User: The target is a DUF2171 domain-containing protein.

Target sequence: MAQAVQSSQIKEHMDVISSDGKKVGAVDHMEGASDIKLTRKDAPDGKHHLIPMAWVDHVDQKVHLNKAANDVTQQWRAA

Starting minibinder: NDNHLSLPERRRKMATLATLQMITNTLDNAKEQTEEMIEKETSEIELARLKARKAGYRAALNIVAAQKAAVRAL

This is the structural model for those sequences.
């Protein structure tokens, strides 16, 4: 019953939630095979950011990450 | 990291990445404007045209993203 997260599960507009329960952004689109590009409007600096699929813990109505919000914003890349 | 690059090489790489980022920003702005038009449009024909335009901008963004990744790997 191991469930790998597939890029097809990640849809435009889904909220992205850190491991400590904070919204860190929303999905704009998948970039390449393995990066999630986040919208600008929810970003602290007004820029798009990329987070890798490897940070995704699970997906339901939202994308849930395996990193705390501070780690996400320290490690993500501006796009 | 760029530790293997000379100062002129680092400057050239940074200039290339800055240009690609300006193109990215332009395409992101155009895609977002198209999304706003999609939200307001009621004609099925015009919606199909706008959605194709949005898909075109997304495809272009992915092409530029691949170039940015290639330049960063140098």
């Amino acid at each position: 019953m191991a469930q790998a997260v597939q890029s097809s599960q990640i849809k435009e507009h889904m909220d992205v939630i850190s491991s400590d329960g904070k919204k860190v952004g929303a999905v704009d689109h998948m970039e390449g095979a393995s990066d999630i590009k986040l919208t600008r409007k929810d970003a602290p600096d007004g820029k798009h950011h990329l987070i890798p699929m490897a940070w995704v813990d699970h997906v339901d109505q939202k994308v849930h990450l395996n990193k705390a919000a501070n780690d996400v914003t320290q490690q993500w890349r501006a796009a | 990291n760029d530790n293997h690059l000379s100062l002129p090489e680092r400057r050239r790489k940074m200039a290339t990445l800055a240009t690609l980022q300006m193109i990215t920003n332009t395409l992101d702005n155009a895609k977002e404007q198209t999304e706003e038009m999609i939200e307001k449009e009621t004609s099925e024909i015009e919606l199909a045209r706008l959605k194709a335009r949005k898909a075109g901008y997304r495809a272009a963004l992915n092409i530029v993203a691949a170039q940015k990744a290639a330049v960063r790997a140098l």

All structures here are computed, and each effect comes from comparing predicted complexes rather than from measurement.

Is the K54D variant worth pursuing for binding?

Reply: No, it is predicted to bind far worse. Lys54, on the binder's second helix, forms a salt bridge with Glu12 in a target loop. Aspartate puts a negative charge there, and the variant finds no reliable placement. Losing that attraction may be costly in this sequence, which remains the parent.

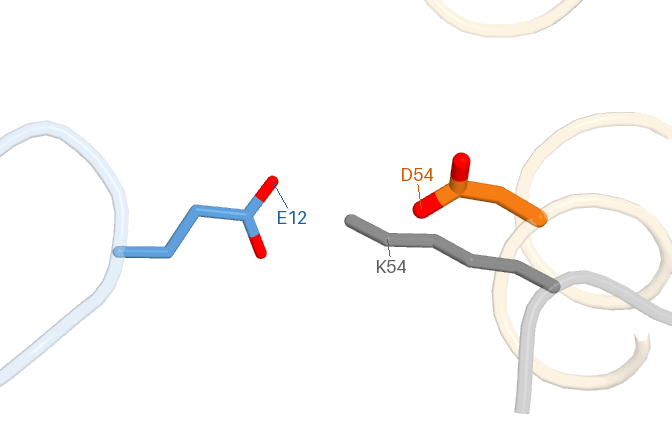
K54D near target Glu12, with the old side chain in gray, the new one in orange and target residues in blue. Throughout, dashed lines are the polar contacts of just the one model drawn; the discussion ignores those that don't recur across predictions.

User: Should E32R go into the affinity-maturation round?

Reply: No; the prediction is that it severely undermines binding. Glu32, on the binder's first helix, makes a salt bridge with target Arg40 and a hydrogen bond to target His48. With arginine, the docking becomes uncertain, plausibly because two positive charges would meet.

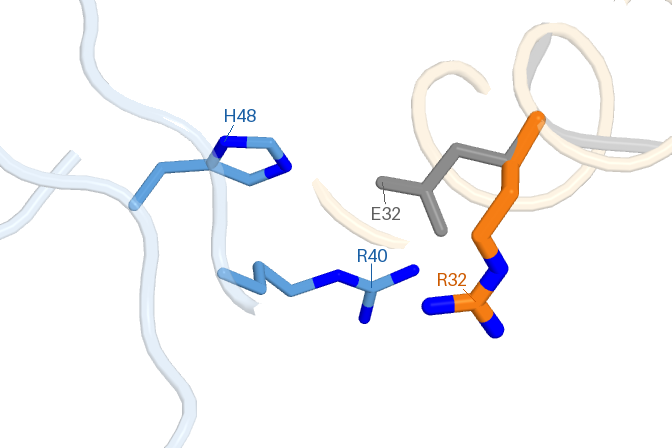
E32R laid onto the earlier design's pose, with target Arg40 and His48.

User: Suppose N62F were introduced into the binder. What would happen to its binding?

Reply: It would probably weaken, according to the prediction. Asn62, on the second helix, hydrogen-bonds to the backbone of target Gly32. A phenylalanine side chain cannot make that bond, and this variant has no dependable modelled position.

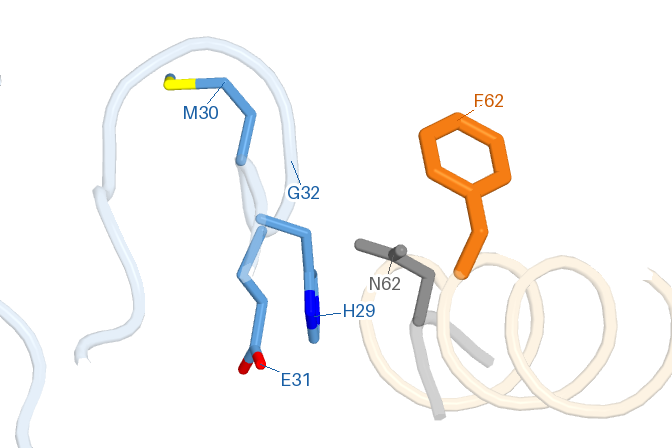
N62F with target His29, Met30, Glu31 and Gly32.

User: Imagine a version that differs from the parent sequence only by T24V/R58I. How would its affinity compare?

Reply: Its predicted affinity is higher, so it becomes the parent sequence. On the first helix, Val24 only grazes target Lys37 and Ala79, as threonine does. On the second, Ile58 takes over arginine's contact with His29 in a target strand. A compact hydrophobic group may suit that ring, but the two mutations arrive together and neither can claim the gain.

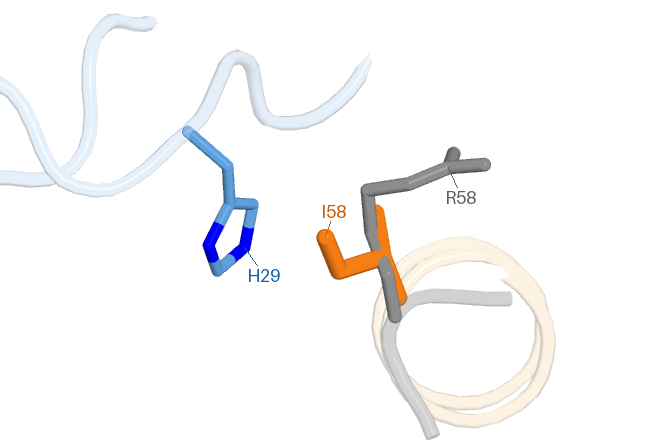
R58I beside target His29.

User: Is I58N worth pursuing?

Reply: No, modelled binding is much worse. Isoleucine rests against target His29, whereas asparagine scarcely reaches it, and binder Glu32 also loses its hydrogen bond to target His48. A small polar group seems a poor substitute for nonpolar contact with the ring.

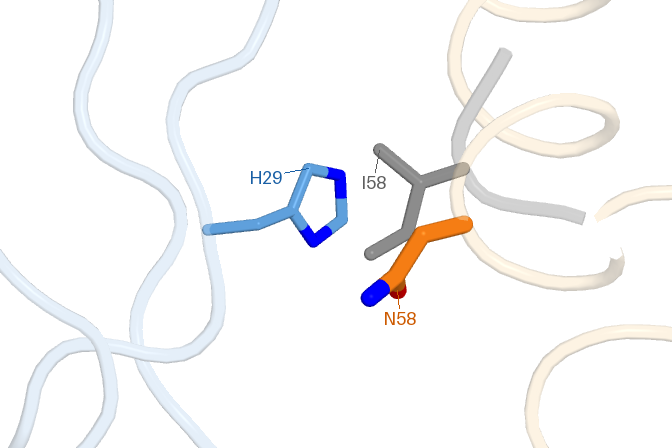
I58N beside target His29.

User: Does N62H belong in affinity maturation?

Reply: No; it is expected to reduce binding. Histidine trades asparagine's bond to the target's Gly32 backbone for one to the Met30 backbone, and leans against target Glu31. A backbone bond alone is evidently not enough, and the ring may be too bulky here.

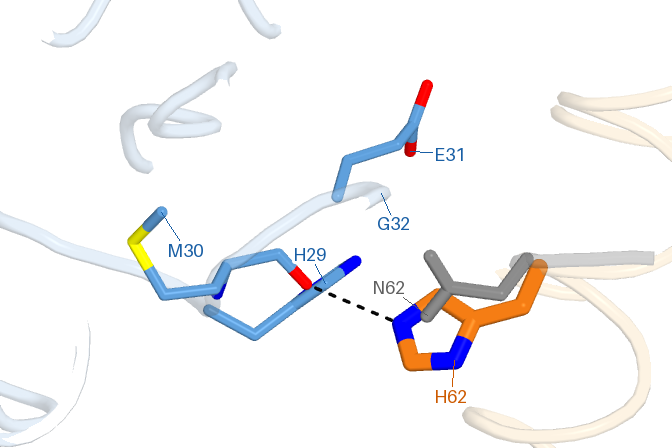
N62H with target His29, Met30, Glu31 and Gly32.

User: What would happen to binding if D28E/E32K were introduced?

Reply: It would likely fall sharply, with no trustworthy complex predicted. In the parent, binder Asp28 on the first helix pairs with target Lys37 and lies against target His48, though it is also near the target's own Asp28. Glutamate lengthens that side chain, while Lys32 reverses the charge facing target Arg40. The reversal echoes E32R, but this step cannot separate the two effects.

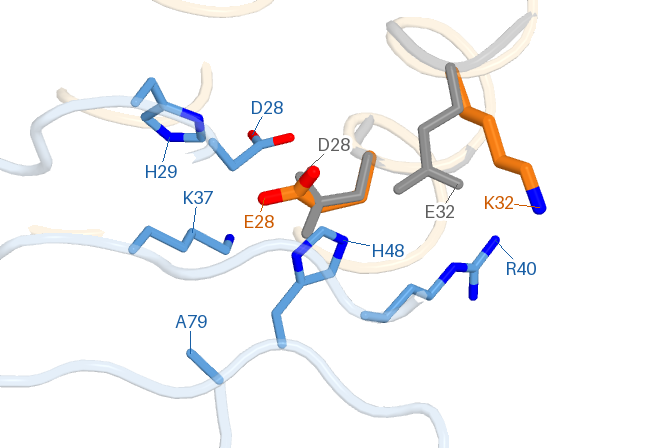
D28E/E32K laid onto the earlier design's pose, with target Asp28, His29, Lys37, Arg40, His48 and Ala79.

User: Imagine N62F on the current parent, which carries T24V/R58I. How would affinity compare?

Reply: Computed affinity is lower than the parent's. This time the ring can be placed, lying against target Glu31 and Gly32, but the hydrogen bond to the Gly32 backbone is gone. The added surface apparently does not replace a well-fitted amide.

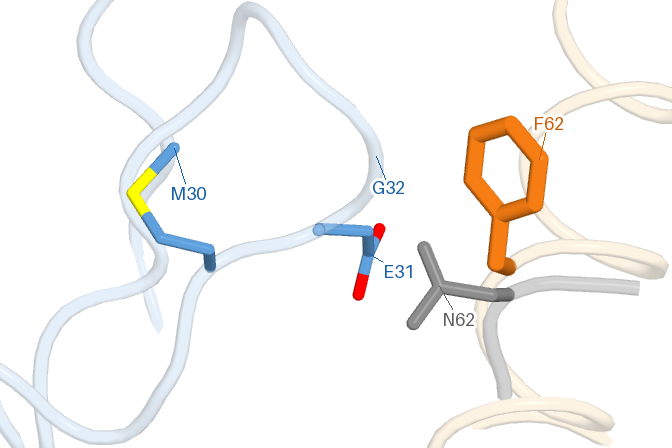
N62F with target Met30, Glu31 and Gly32.

User: Is the K54Y variant worth taking further?

Reply: No, it binds worse in the prediction. Tyrosine replaces the salt bridge to target Glu12 with a hydrogen bond and close contact with the same residue, and binder Glu35 gains a hydrogen bond to target His13. These contacts look reasonable and do not clearly explain the decline.

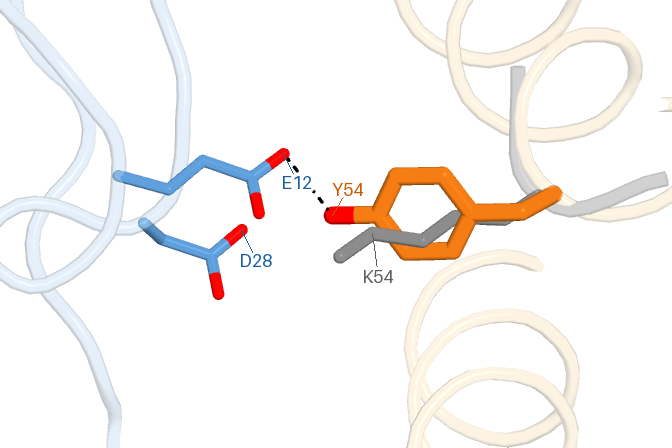
K54Y with target Glu12 and Asp28.

User: Should D28N/N62S be included in the maturation round?

Reply: No; the pair seems to damage predicted binding badly, leaving the binder's placement unresolved. Asn28 lacks the charge for a salt bridge with target Lys37, and Ser62 may be too short to reach the target's Gly32 backbone. Either or both could be responsible.

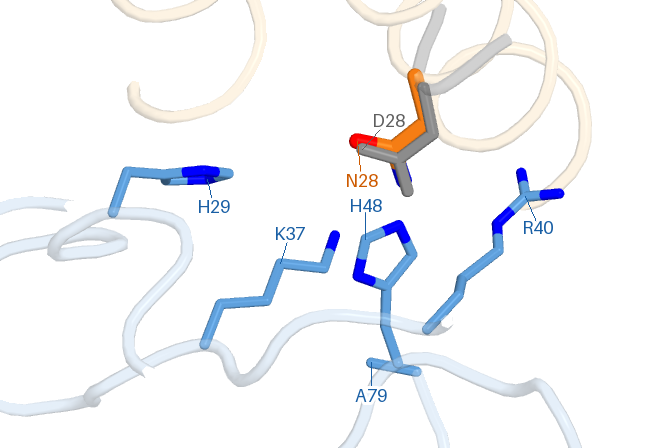
D28N with target His29, Lys37, Arg40, His48 and Ala79.

User: Suppose the binder carried D28H/A65K. How would binding respond?

Reply: It is predicted to weaken greatly, and no convincing arrangement emerges. Histidine removes the acid that pairs with target Lys37. On the second helix, lysine replaces a small alanine that sits against target Glu31. It could attract that glutamate or crowd it, but its own effect is unknown.

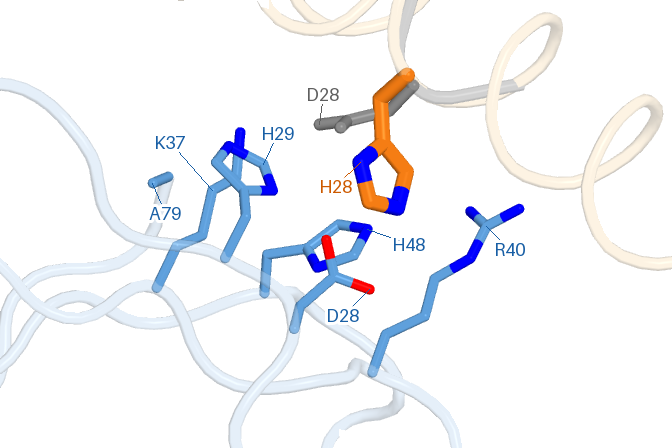
D28H laid onto the earlier design's pose, with target Asp28, His29, Lys37, Arg40, His48 and Ala79.

User: How would a version differing only by L61T compare in affinity?

Reply: Its expected affinity is lower. Leu61, on the second helix, just brushes target His29 and Lys37. Threonine settles against target Glu31 instead, while binder Ala65 loses its contact with that residue. Leucine may contribute more than its light contacts suggest, perhaps by supporting the helix, which threonine favors less.

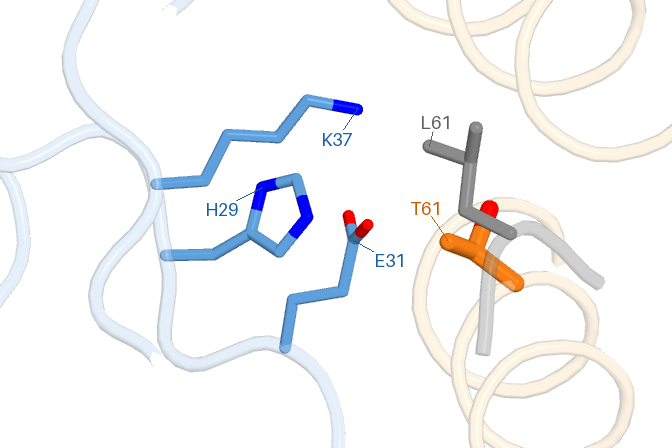
L61T with target His29, Glu31 and Lys37.

User: Is E32D worth pursuing for binding?

Reply: Yes, it is predicted to bind better, and it joins the parent sequence. The shorter acid keeps the salt bridge with target Arg40 and the hydrogen bond to target His48, although it lies near target Asp28.

Its neighbors also adjust. Binder Asp28 and Glu35 move clear of target Asp28, with the former now pressing against target Lys37 and approaching target Glu31. Binder Lys31 gains contact with target His29, while binder Ala65 leaves target Glu31. The shorter reach may seat the first helix more comfortably.

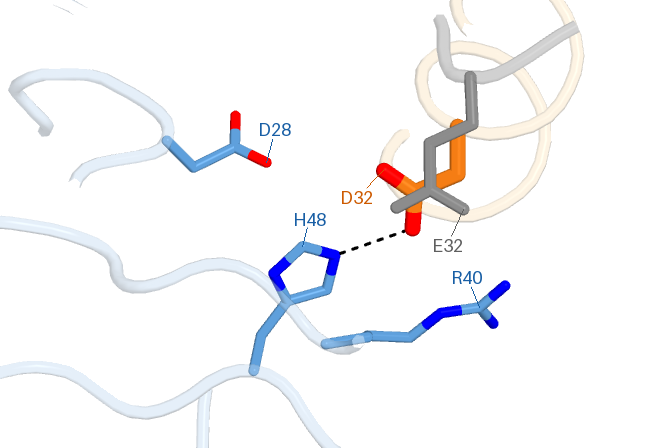
E32D with target Asp28, Arg40 and His48.

User: Should I58K go forward into maturation?

Reply: No; modelled binding suffers heavily. Lysine gives up isoleucine's contact with target His29 for a salt bridge with target Glu12, and binder Lys31 loses its His29 contact too. Binder Glu39 gains a salt bridge with target Lys41, and a like-charge pairing of binder Arg72 with target Arg77 disappears. Since the charges look more favorable, the drop suggests that covering His29 matters more.

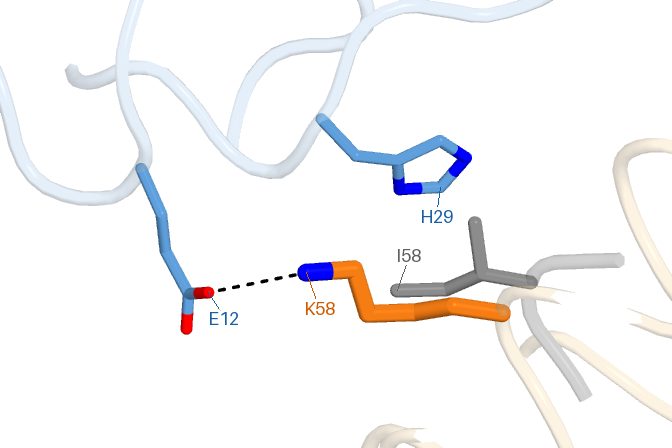
I58K with target Glu12 and His29.

User: Suppose K54R were introduced. What happens to binding?

Reply: Little change is predicted, so the parent keeps its lysine. Arginine preserves the salt bridge with target Glu12 and adds both a salt bridge and a backbone hydrogen bond with target Asp28. Binder Glu35 also moves away from target Glu12. The extra polar contacts bring no clear return.

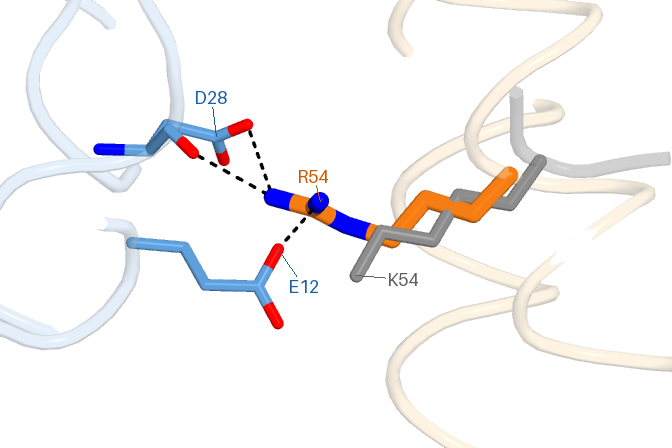
K54R with target Glu12 and Asp28.

User: Imagine the parent with only L61N changed. How does affinity compare?

Reply: It is computed to be far lower. Both side chains merely skim target His29, Glu31 and Lys37. Binder Ala65 regains contact with target Glu31, while binder Lys31 loses its contact with target His29. These shifts hardly explain so large a drop, but as with threonine, lost hydrophobic bulk or helix stability may be involved.

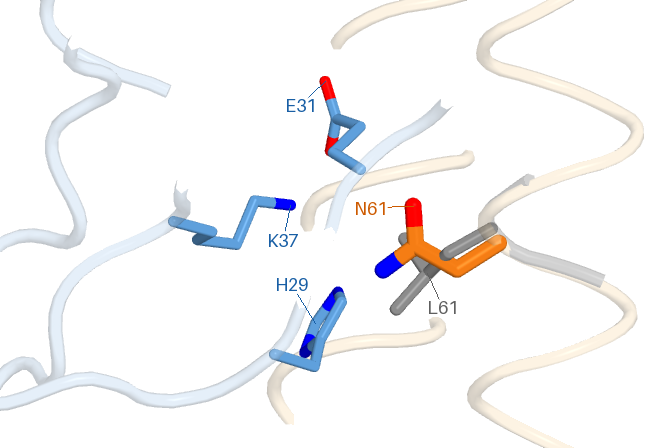
L61N with target His29, Glu31 and Lys37.

User: Is K54D worth pursuing now that the parent carries T24V/E32D/R58I?

Reply: Yes, here predicted binding is better, and the mutation is kept. Asp54 loses the salt bridge and sits near the like charge of target Glu12, but binder Lys31 now pairs with that glutamate. Binder Leu61 closes against target His29 as Lys31 leaves it. Binder Asp28 moves away from target Glu31 and lies less snugly against target Lys37, while binder Glu35 again nears target Asp28.

The same mutation is strongly unfavorable in the starting sequence, so its effect depends on the background. The intervening mutations may allow Lys31 to take over Glu12.

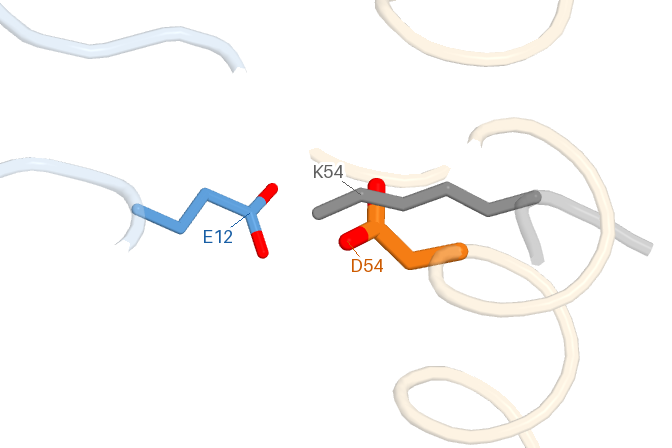
K54D beside target Glu12.

User: Should K31L go into the affinity-maturation round?

Reply: No; it is expected to undermine binding severely. Lys31, on the binder's first helix, now forms salt bridges with both target Glu12 and target Asp28. Leucine can make neither, and the complex can no longer be modelled with confidence. The lysine probably offsets a cluster of acids contributed by both proteins.

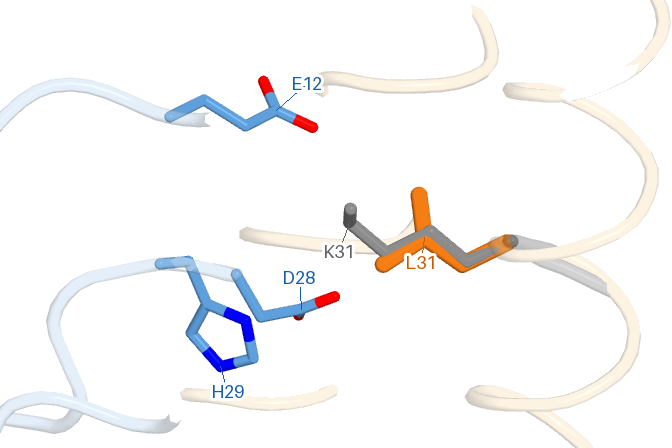
K31L laid onto the earlier design's pose, with target Glu12, Asp28 and His29.

User: Which design comes out best overall, and what does this target want from a binder?

Reply: The best carries T24V/E32D/K54D/R58I. It is predicted to bind far better than the start, with a confidently modelled interface.

Final sequence: NDNHLSLPERRRKMATLATLQMIVNTLDNAKDQTEEMIEKETSEIELARLKARDAGYIAALNIVAAQKAAVRAL

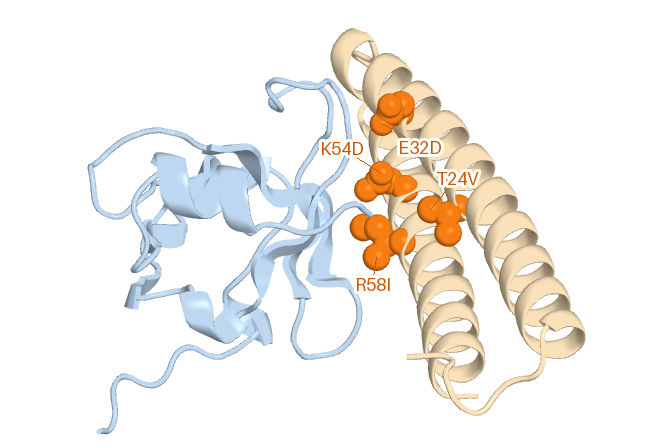
The whole final complex, with the target in pale blue, the binder in pale orange and side chains that differ from the start as orange spheres.

On the binder's first helix, the predictions favor matched charges. Position 32 wants an acid facing target Arg40, preferably aspartate, and position 31 a positive side chain between target Glu12 and Asp28. Binder Asp28, paired with target Lys37, looks worth keeping, though it is only ever changed alongside another residue. Further support comes from binder Gln21 bonding to the target's Ala79 backbone, Asn29 to target Arg40, and Glu39 pairing with target Lys41, none of them tested by mutation.

On the second helix, the predictions favor hydrophobic side chains, Ile58 and Leu61, against target His29, and the small amide of Asn62 at the backbone of target Met30 and Gly32. Binder Ala65 rests beside target Glu31. Position 54 depends on its surroundings, with aspartate favored only in the later background where Lys31 takes up target Glu12.

The predictions argue against a positive charge at binder position 32, removing the charge at 31, asparagine or lysine at 58, small polar residues at 61, and rings at 54 or 62. They also caution against adding salt bridges at the expense of the nonpolar contact with target His29.